User: My target is the Kj12C-NDD/Kj12B-CDD portion of a nonribosomal peptide synthetase from Xenorhabdus stockiae. How does this 82-residue minibinder sit on it?

Target: GIDAAQIVDEALEQGITLFVVNNRLQYETSRDSIPTELLNKWKQHKQELIDFLNQLDSEEQTKGSGSGSGSGSGSLLKEKRKHFQAEQNSSQEYLRGEI

Starting design: SEEEKREIRRELERIFRAAGGMSPAQREEADSMIRRFLRRPGEMSGRAYMMWVKRMAYLARRNAGEEVARQVREVLMRFYLQ

Folding the sequences together gives this model.
Amino acid sequence: GIDAAQIVDEALEQGITLFVVNNRLQYETSRDSIPTELLNKWKQHKQELIDFLNQLDSEEQTKGSGSGSGSGSGSLLKEKRKHFQAEQNSSQEYLRGEI
Amino acid sequence: SEEEKREIRRELERIFRAAGGMSPAQREEADSMIRRFLRRPGEMSGRAYMMWVKRMAYLARRNAGEEVARQVREVLMRFYLQ
Repeated sequence: GIDAAQIVDEALEQGITLFVVNNRLQYETSRDSIPTELLNKWKQHKQELIDFLNQLDSEEQTKGSGSGSGSGSGSLLKEKRKHFQAEQNSSQEYLRGEI
Repeated sequence: SEEEKREIRRELERIFRAAGGMSPAQREEADSMIRRFLRRPGEMSGRAYMMWVKRMAYLARRNAGEEVARQVREVLMRFYLQ
């Protein structure tokens, strides 16, 4: 059987991050392309992935006291760049898409 | 960076080593997840890093409880926000 958590973790190992925006399954990757087989697998389990990712985010909100995934207040993330941006001249382009 | 990854590994191993009540199988699962996180080559986006934080905290909670999960999240967020 296919486990949504396993799918998410396997994607992360391959440099692909799955996430949900407005109940729509999205991906972000540093790869040049995504094999069609993977896209089809994610489409086949799309609702399970959405449900799992929503549940995972909900558990974080419960512990973090209510700051939802409302995307409007997000200047805090800019401070993250101090260390993980050490290679500022990196040509890291991320392919993004909807599943 | 690779140096940050080694520091992250060291901190996570310390947290899980200090945690009581974990079986040998649970400790191996935690070690495996740490190794999987750190094997990724290259630079990691903030979105990818935050997904690993959520996954690691979930596994820590399942295997060792809420306090360990809190410690794991705290350490990983410290490196994220530096």

Model: All structures and outcomes here come from computation, not measurement. The binder's third helix lies against the target, with Met51 and Trp52 on a hydrophobic patch around target Leu12. Binder Arg47, Lys54 and Arg55 form salt bridges with target Glu28, Asp57 and Asp9, respectively. Helices 2 and 4 add flanking contacts.

User: Any binding benefit from R55E?

Model: None; it's a predicted liability. Binder Arg55 pairs with target Asp9 and rests against Phe52, whereas the glutamate variant has no reliable bound pose. Repulsion from Asp9 is a plausible cause.

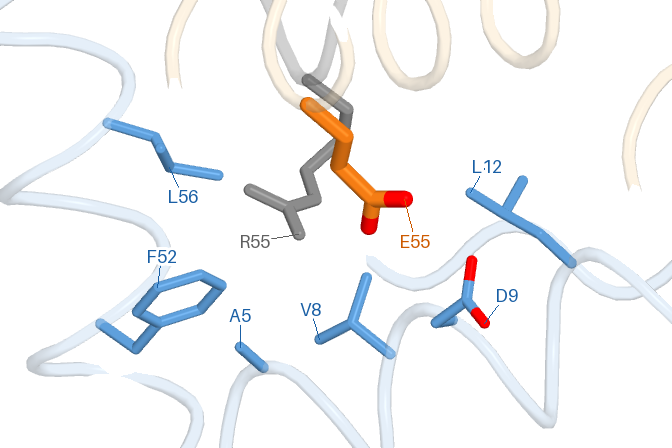
R55E, with the old side chain gray, the new one orange, and target residues including Asp9 and Phe52 blue. Dashes in these pictures mark polar contacts in a single prediction; the text counts only contacts that most of the models share.

User: Does the E43L variant bind more tightly than the current lead?

Model: No, predicted binding is essentially unchanged. This loop position sheds a negative charge near target Glu87, and leucine contacts target Gln88, so the original repulsion probably costs little.

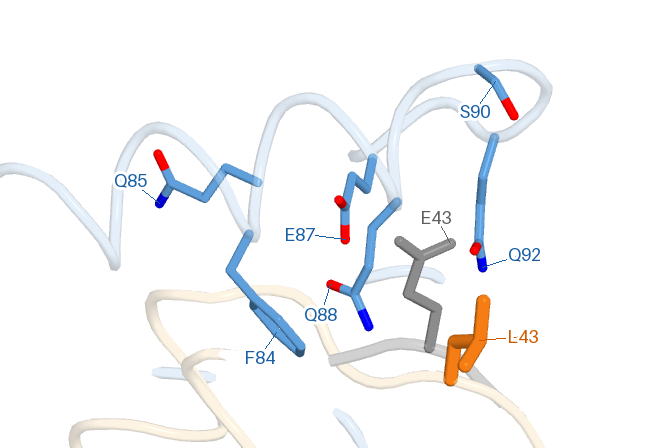
E43L beside target Phe84, Glu87 and Gln88.

User: After E66P/Y80F, does the binder bind more or less avidly?

Model: Apparently neither, in the predictions. In helix 4, Pro66 gives up a salt bridge to target Lys63, and the ring at 80 moves from target Leu77 and Lys80 to Phe84.

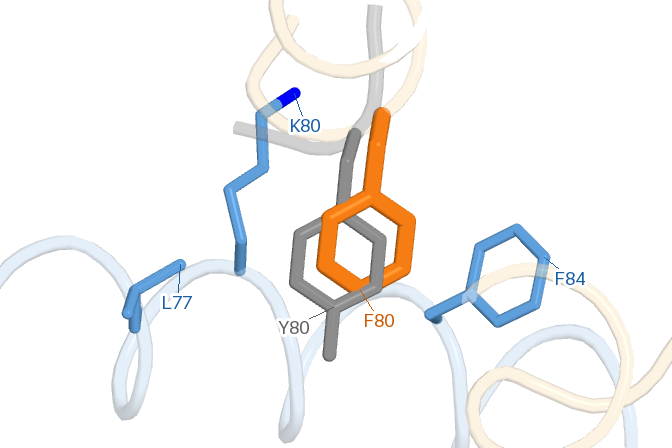
Y80F with target Leu77, Lys80 and Phe84.

User: Is there any benefit from R55N/R61T?

Model: No predicted benefit, and no harm. These helix 3 edits remove salt bridges to target Asp9 and Glu59. The binder shifts, with Asn55 hydrogen-bonding to the backbone of target Ala5 and touching Val8. Binder Arg36 switches from target Glu13 to Asp9, which may compensate.

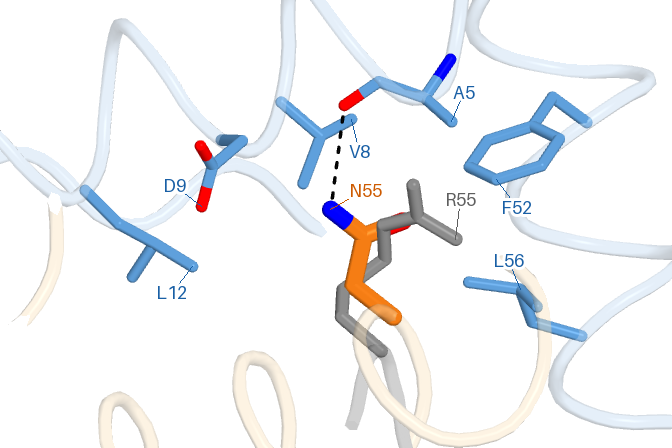
R55N with target Ala5, Val8 and Asp9.

User: Does Y80W bind more tightly than the current lead?

Model: No, modelled binding stays about level. Tryptophan leans on target Arg81 instead of Leu77 and Lys80. The larger ring seems merely to trade one resting place for another.

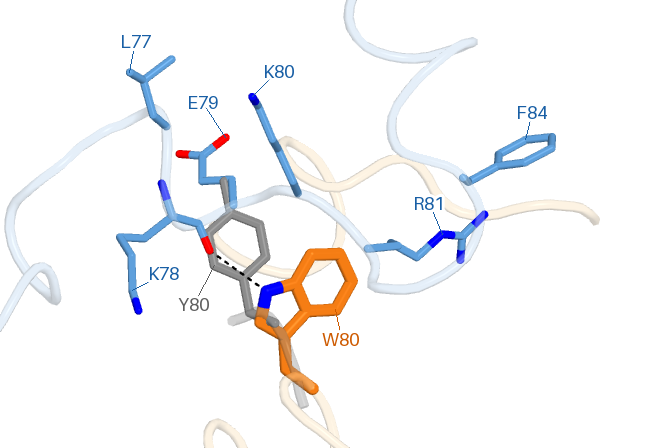
Y80W among target Leu77, Lys80, Arg81 and Phe84.

User: Is binding more or less avid after R9E/E66P?

Model: It looks unchanged in the model. Binder position 9, in helix 1, has no lasting target contact with either charge. Pro66 again loses the bridge to target Lys63, suggesting that this pair is dispensable.

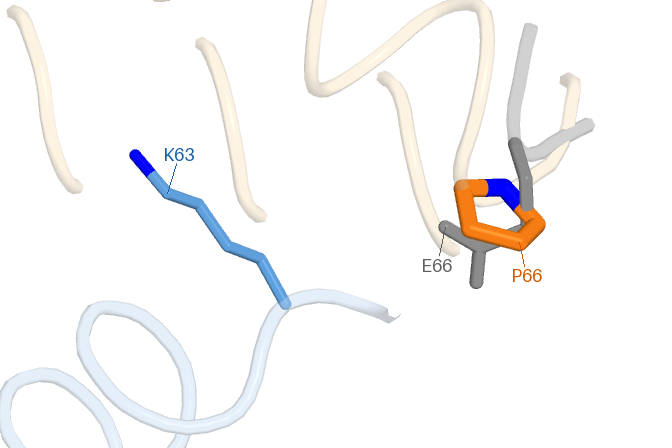
E66P with target Lys63.

User: Anything gained from R40A/S45Y?

Model: No computed gain or loss. In helix 2, Arg40 only grazes target Leu12 and Gly15, while alanine settles against Glu13 in a shifted pose. Loop residue Ser45 hydrogen-bonds to target Glu28 and contacts Tyr94, but the bulkier tyrosine just brushes Ser30 and Gln92. The effects may cancel.

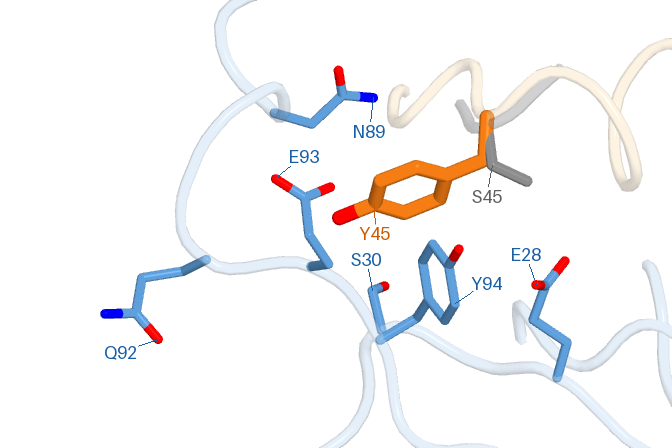
S45Y with target Glu28, Ser30, Gln92 and Tyr94.

User: Does R61E/L81Y tighten binding?

Model: No, expected binding is much the same. The pose shifts, and reversing the charge at binder position 61 swaps its partner from target Glu59 to Lys63, so either charge can find a mate. In helix 4, Tyr81 only skims target Lys80, much as leucine does.

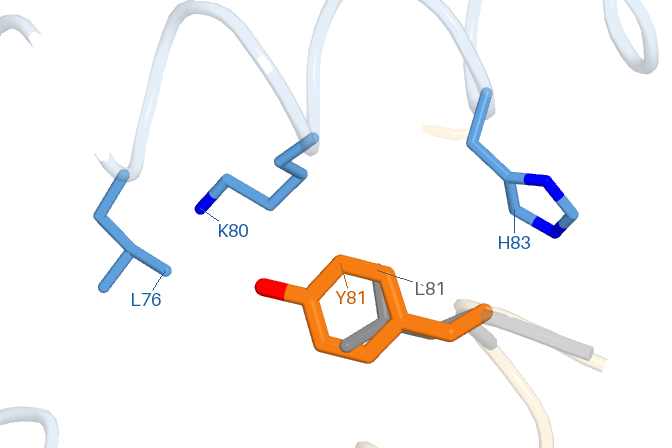
L81Y near target Leu76, Lys80 and His83, with the old binder laid onto the new pose.

User: With M51L/Y58H, more avid or less?

Model: Neither, by prediction. In helix 3, Leu51 keeps target Val8 and Leu12 but loses Leu53, which the longer methionine reaches. His58 stays against target Leu56 and adds a hydrogen bond to Glu59, possibly offsetting that loss. The starting design is still the current lead.

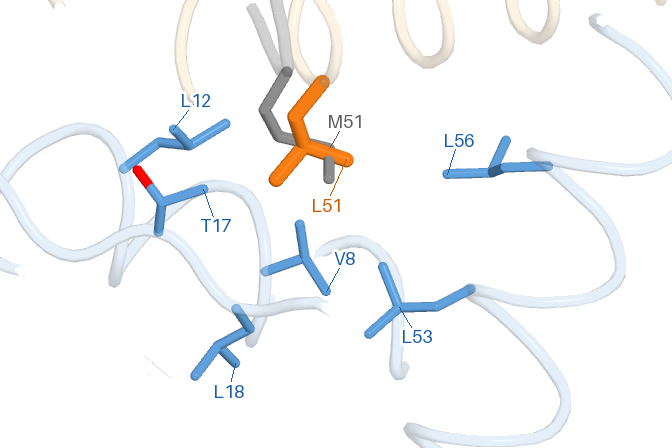
M51L with target Val8, Leu12 and Leu53.

User: Any binding benefit from V53M/M56F?

Model: Yes, a predicted benefit, and this variant becomes the current lead. Neither helix 3 position holds a target contact before or after, so contacts don't explain it. Larger hydrophobic side chains might brace the binder internally, but neither edit can be credited alone.

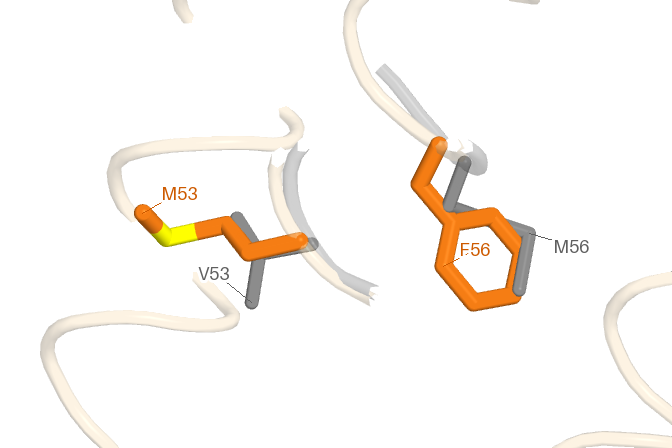
V53M/M56F, with no target residue close enough to draw.

User: Does adding E7Q/S23T make it bind more tightly?

Model: Yes, it is predicted to bind more tightly, and both edits join the current lead. Binder position 7 in helix 1 loses a charge, and loop position 23 gains a methyl group. Neither engages the target in either form, leaving the gain unexplained.

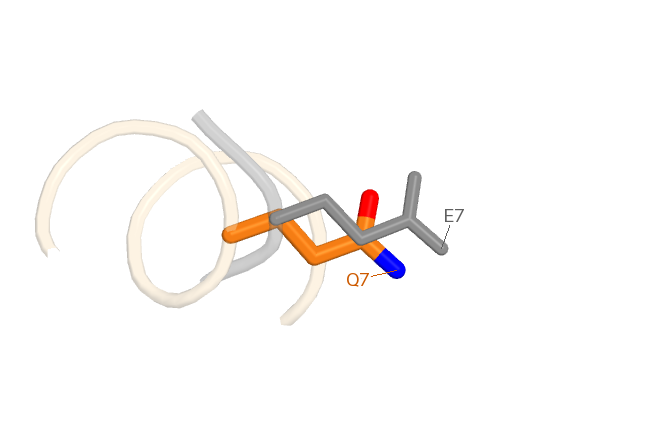
E7Q, with no target residue near enough to show.

User: After R61K/Y80D, does it bind more or less avidly?

Model: Less avidly, the model suggests. Lys61 preserves the bridge to target Glu59. In the current lead, Tyr80 lies against target Arg81 and Phe84, whereas aspartate hardly reaches Lys80 and Phe84. Lost aromatic packing would fit the tolerance for phenylalanine and tryptophan there, though R61K may contribute.

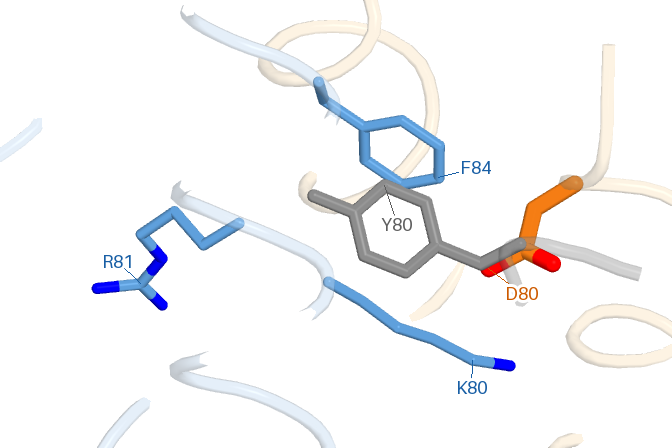
Y80D with target Lys80, Arg81 and Phe84.

User: Does Y58F/Q82R bring any benefit?

Model: None; the pair is a computed liability. Phe58 lacks tyrosine's hydroxyl but still meets target Phe52, Leu56 and Glu59, and the binder's terminal residue has no persistent contact either way. The contacts offer no explanation.

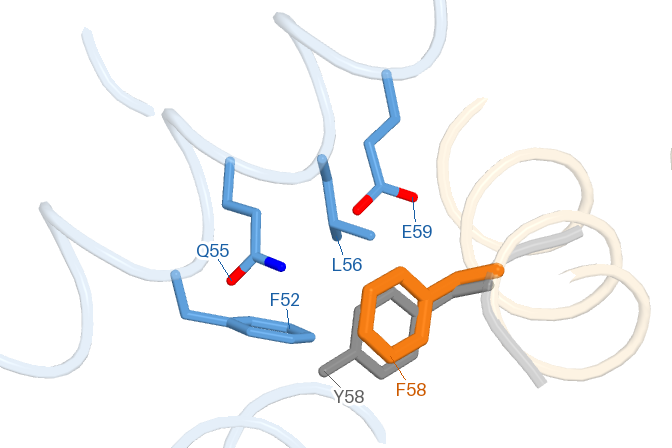
Y58F with target Phe52, Leu56 and Glu59.

User: Is R36S/R47K tighter than the current lead?

Model: No, predicted binding is weaker. Ser36 in helix 2 makes a hydrogen bond to target Glu13 in place of a salt bridge. Lys47 still lies across target Thr17, Phe19 and Glu28, but loses the bridge to Glu28 despite its charge. Arginine's reach and forked tip may matter at either site or both.

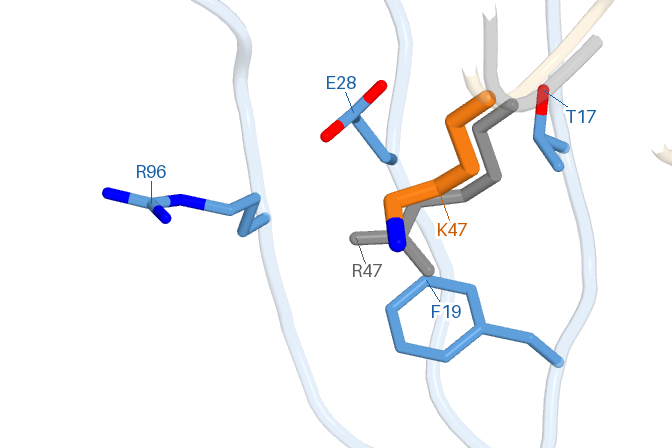
R47K with target Thr17, Phe19, Glu28 and Arg96.

User: Does P41Y leave binding more or less avid?

Model: More avid, it seems from the prediction, so it joins the current lead. Pro41 has no stable target contact, and tyrosine only brushes target Gln88. However, binder Gly42 and Ser45 gain backbone hydrogen bonds to target Gln88 and Tyr94. Removing proline's constraint may let the loop fit better.

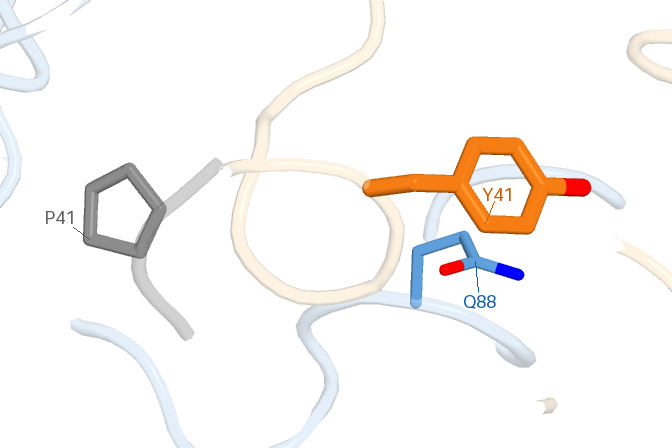
P41Y near target Gln88, with the old binder laid onto the new pose.

User: Any benefit from R55H?

Model: None; predicted binding is far weaker. His55 keeps contact with target Val8, Asp9 and Phe52 and hydrogen-bonds to Ala5's backbone, but loses the Asp9 salt bridge. Binder Arg36 picks up Asp9, while Arg40 and Gly42 lose their contacts with target Glu13 and Gln88. Because R55N/R61T tolerates losing the same bridge in the starting design, histidine's shape or these wider losses probably matter too.

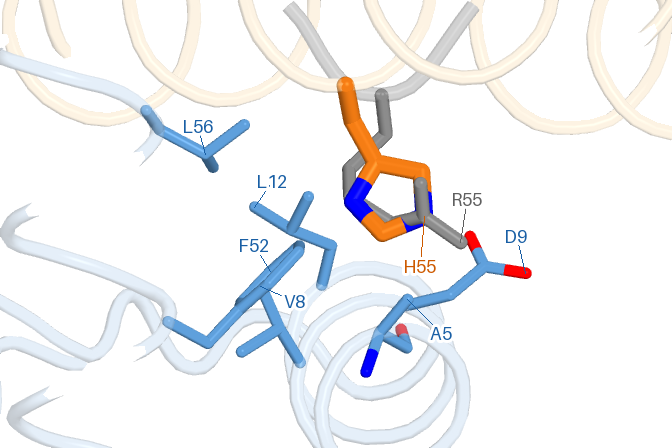
R55H with target Ala5, Val8, Asp9 and Phe52.

User: Which design is best overall?

Model: The one carrying E7Q/S23T/P41Y/V53M/M56F. It is predicted to bind far better than the start, with a confidently modelled interface.

Final design: SEEEKRQIRRELERIFRAAGGMTPAQREEADSMIRRFLRRYGEMSGRAYMMWMKRFAYLARRNAGEEVARQVREVLMRFYLQ

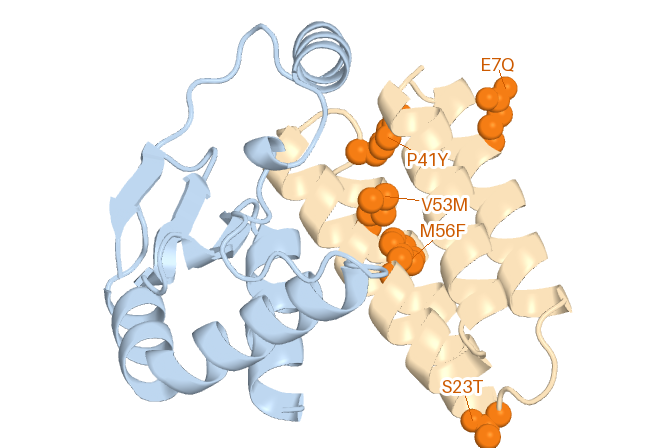
The final complex, with the target pale blue, the binder pale orange and side chains that differ from the start as orange spheres.

User: What does this target want from a binder?

Model: The predictions favor a hydrophobic helix face bordered by positive charges. Binder Met51 and Trp52 cover the patch around target Leu12, and Tyr58 meets target Phe52 and Leu56. Binder Tyr49 and Tyr80 contact target Phe84, with other aromatics tolerated at 80. Around them, binder Arg36, Arg47, Lys54, Arg55 and Arg73 pair with target Glu13, Glu28, Asp57, Asp9 and Glu60, respectively. The charges at binder positions 61 and 66 appear more negotiable.

The predictions disfavor glutamate or histidine at binder position 55, along with the pairs R36S/R47K, R61K/Y80D and Y58F/Q82R. They favor keeping the main contact residues and editing those with little direct contact, including the loop whose backbone can hydrogen-bond to target Gln88 and Tyr94.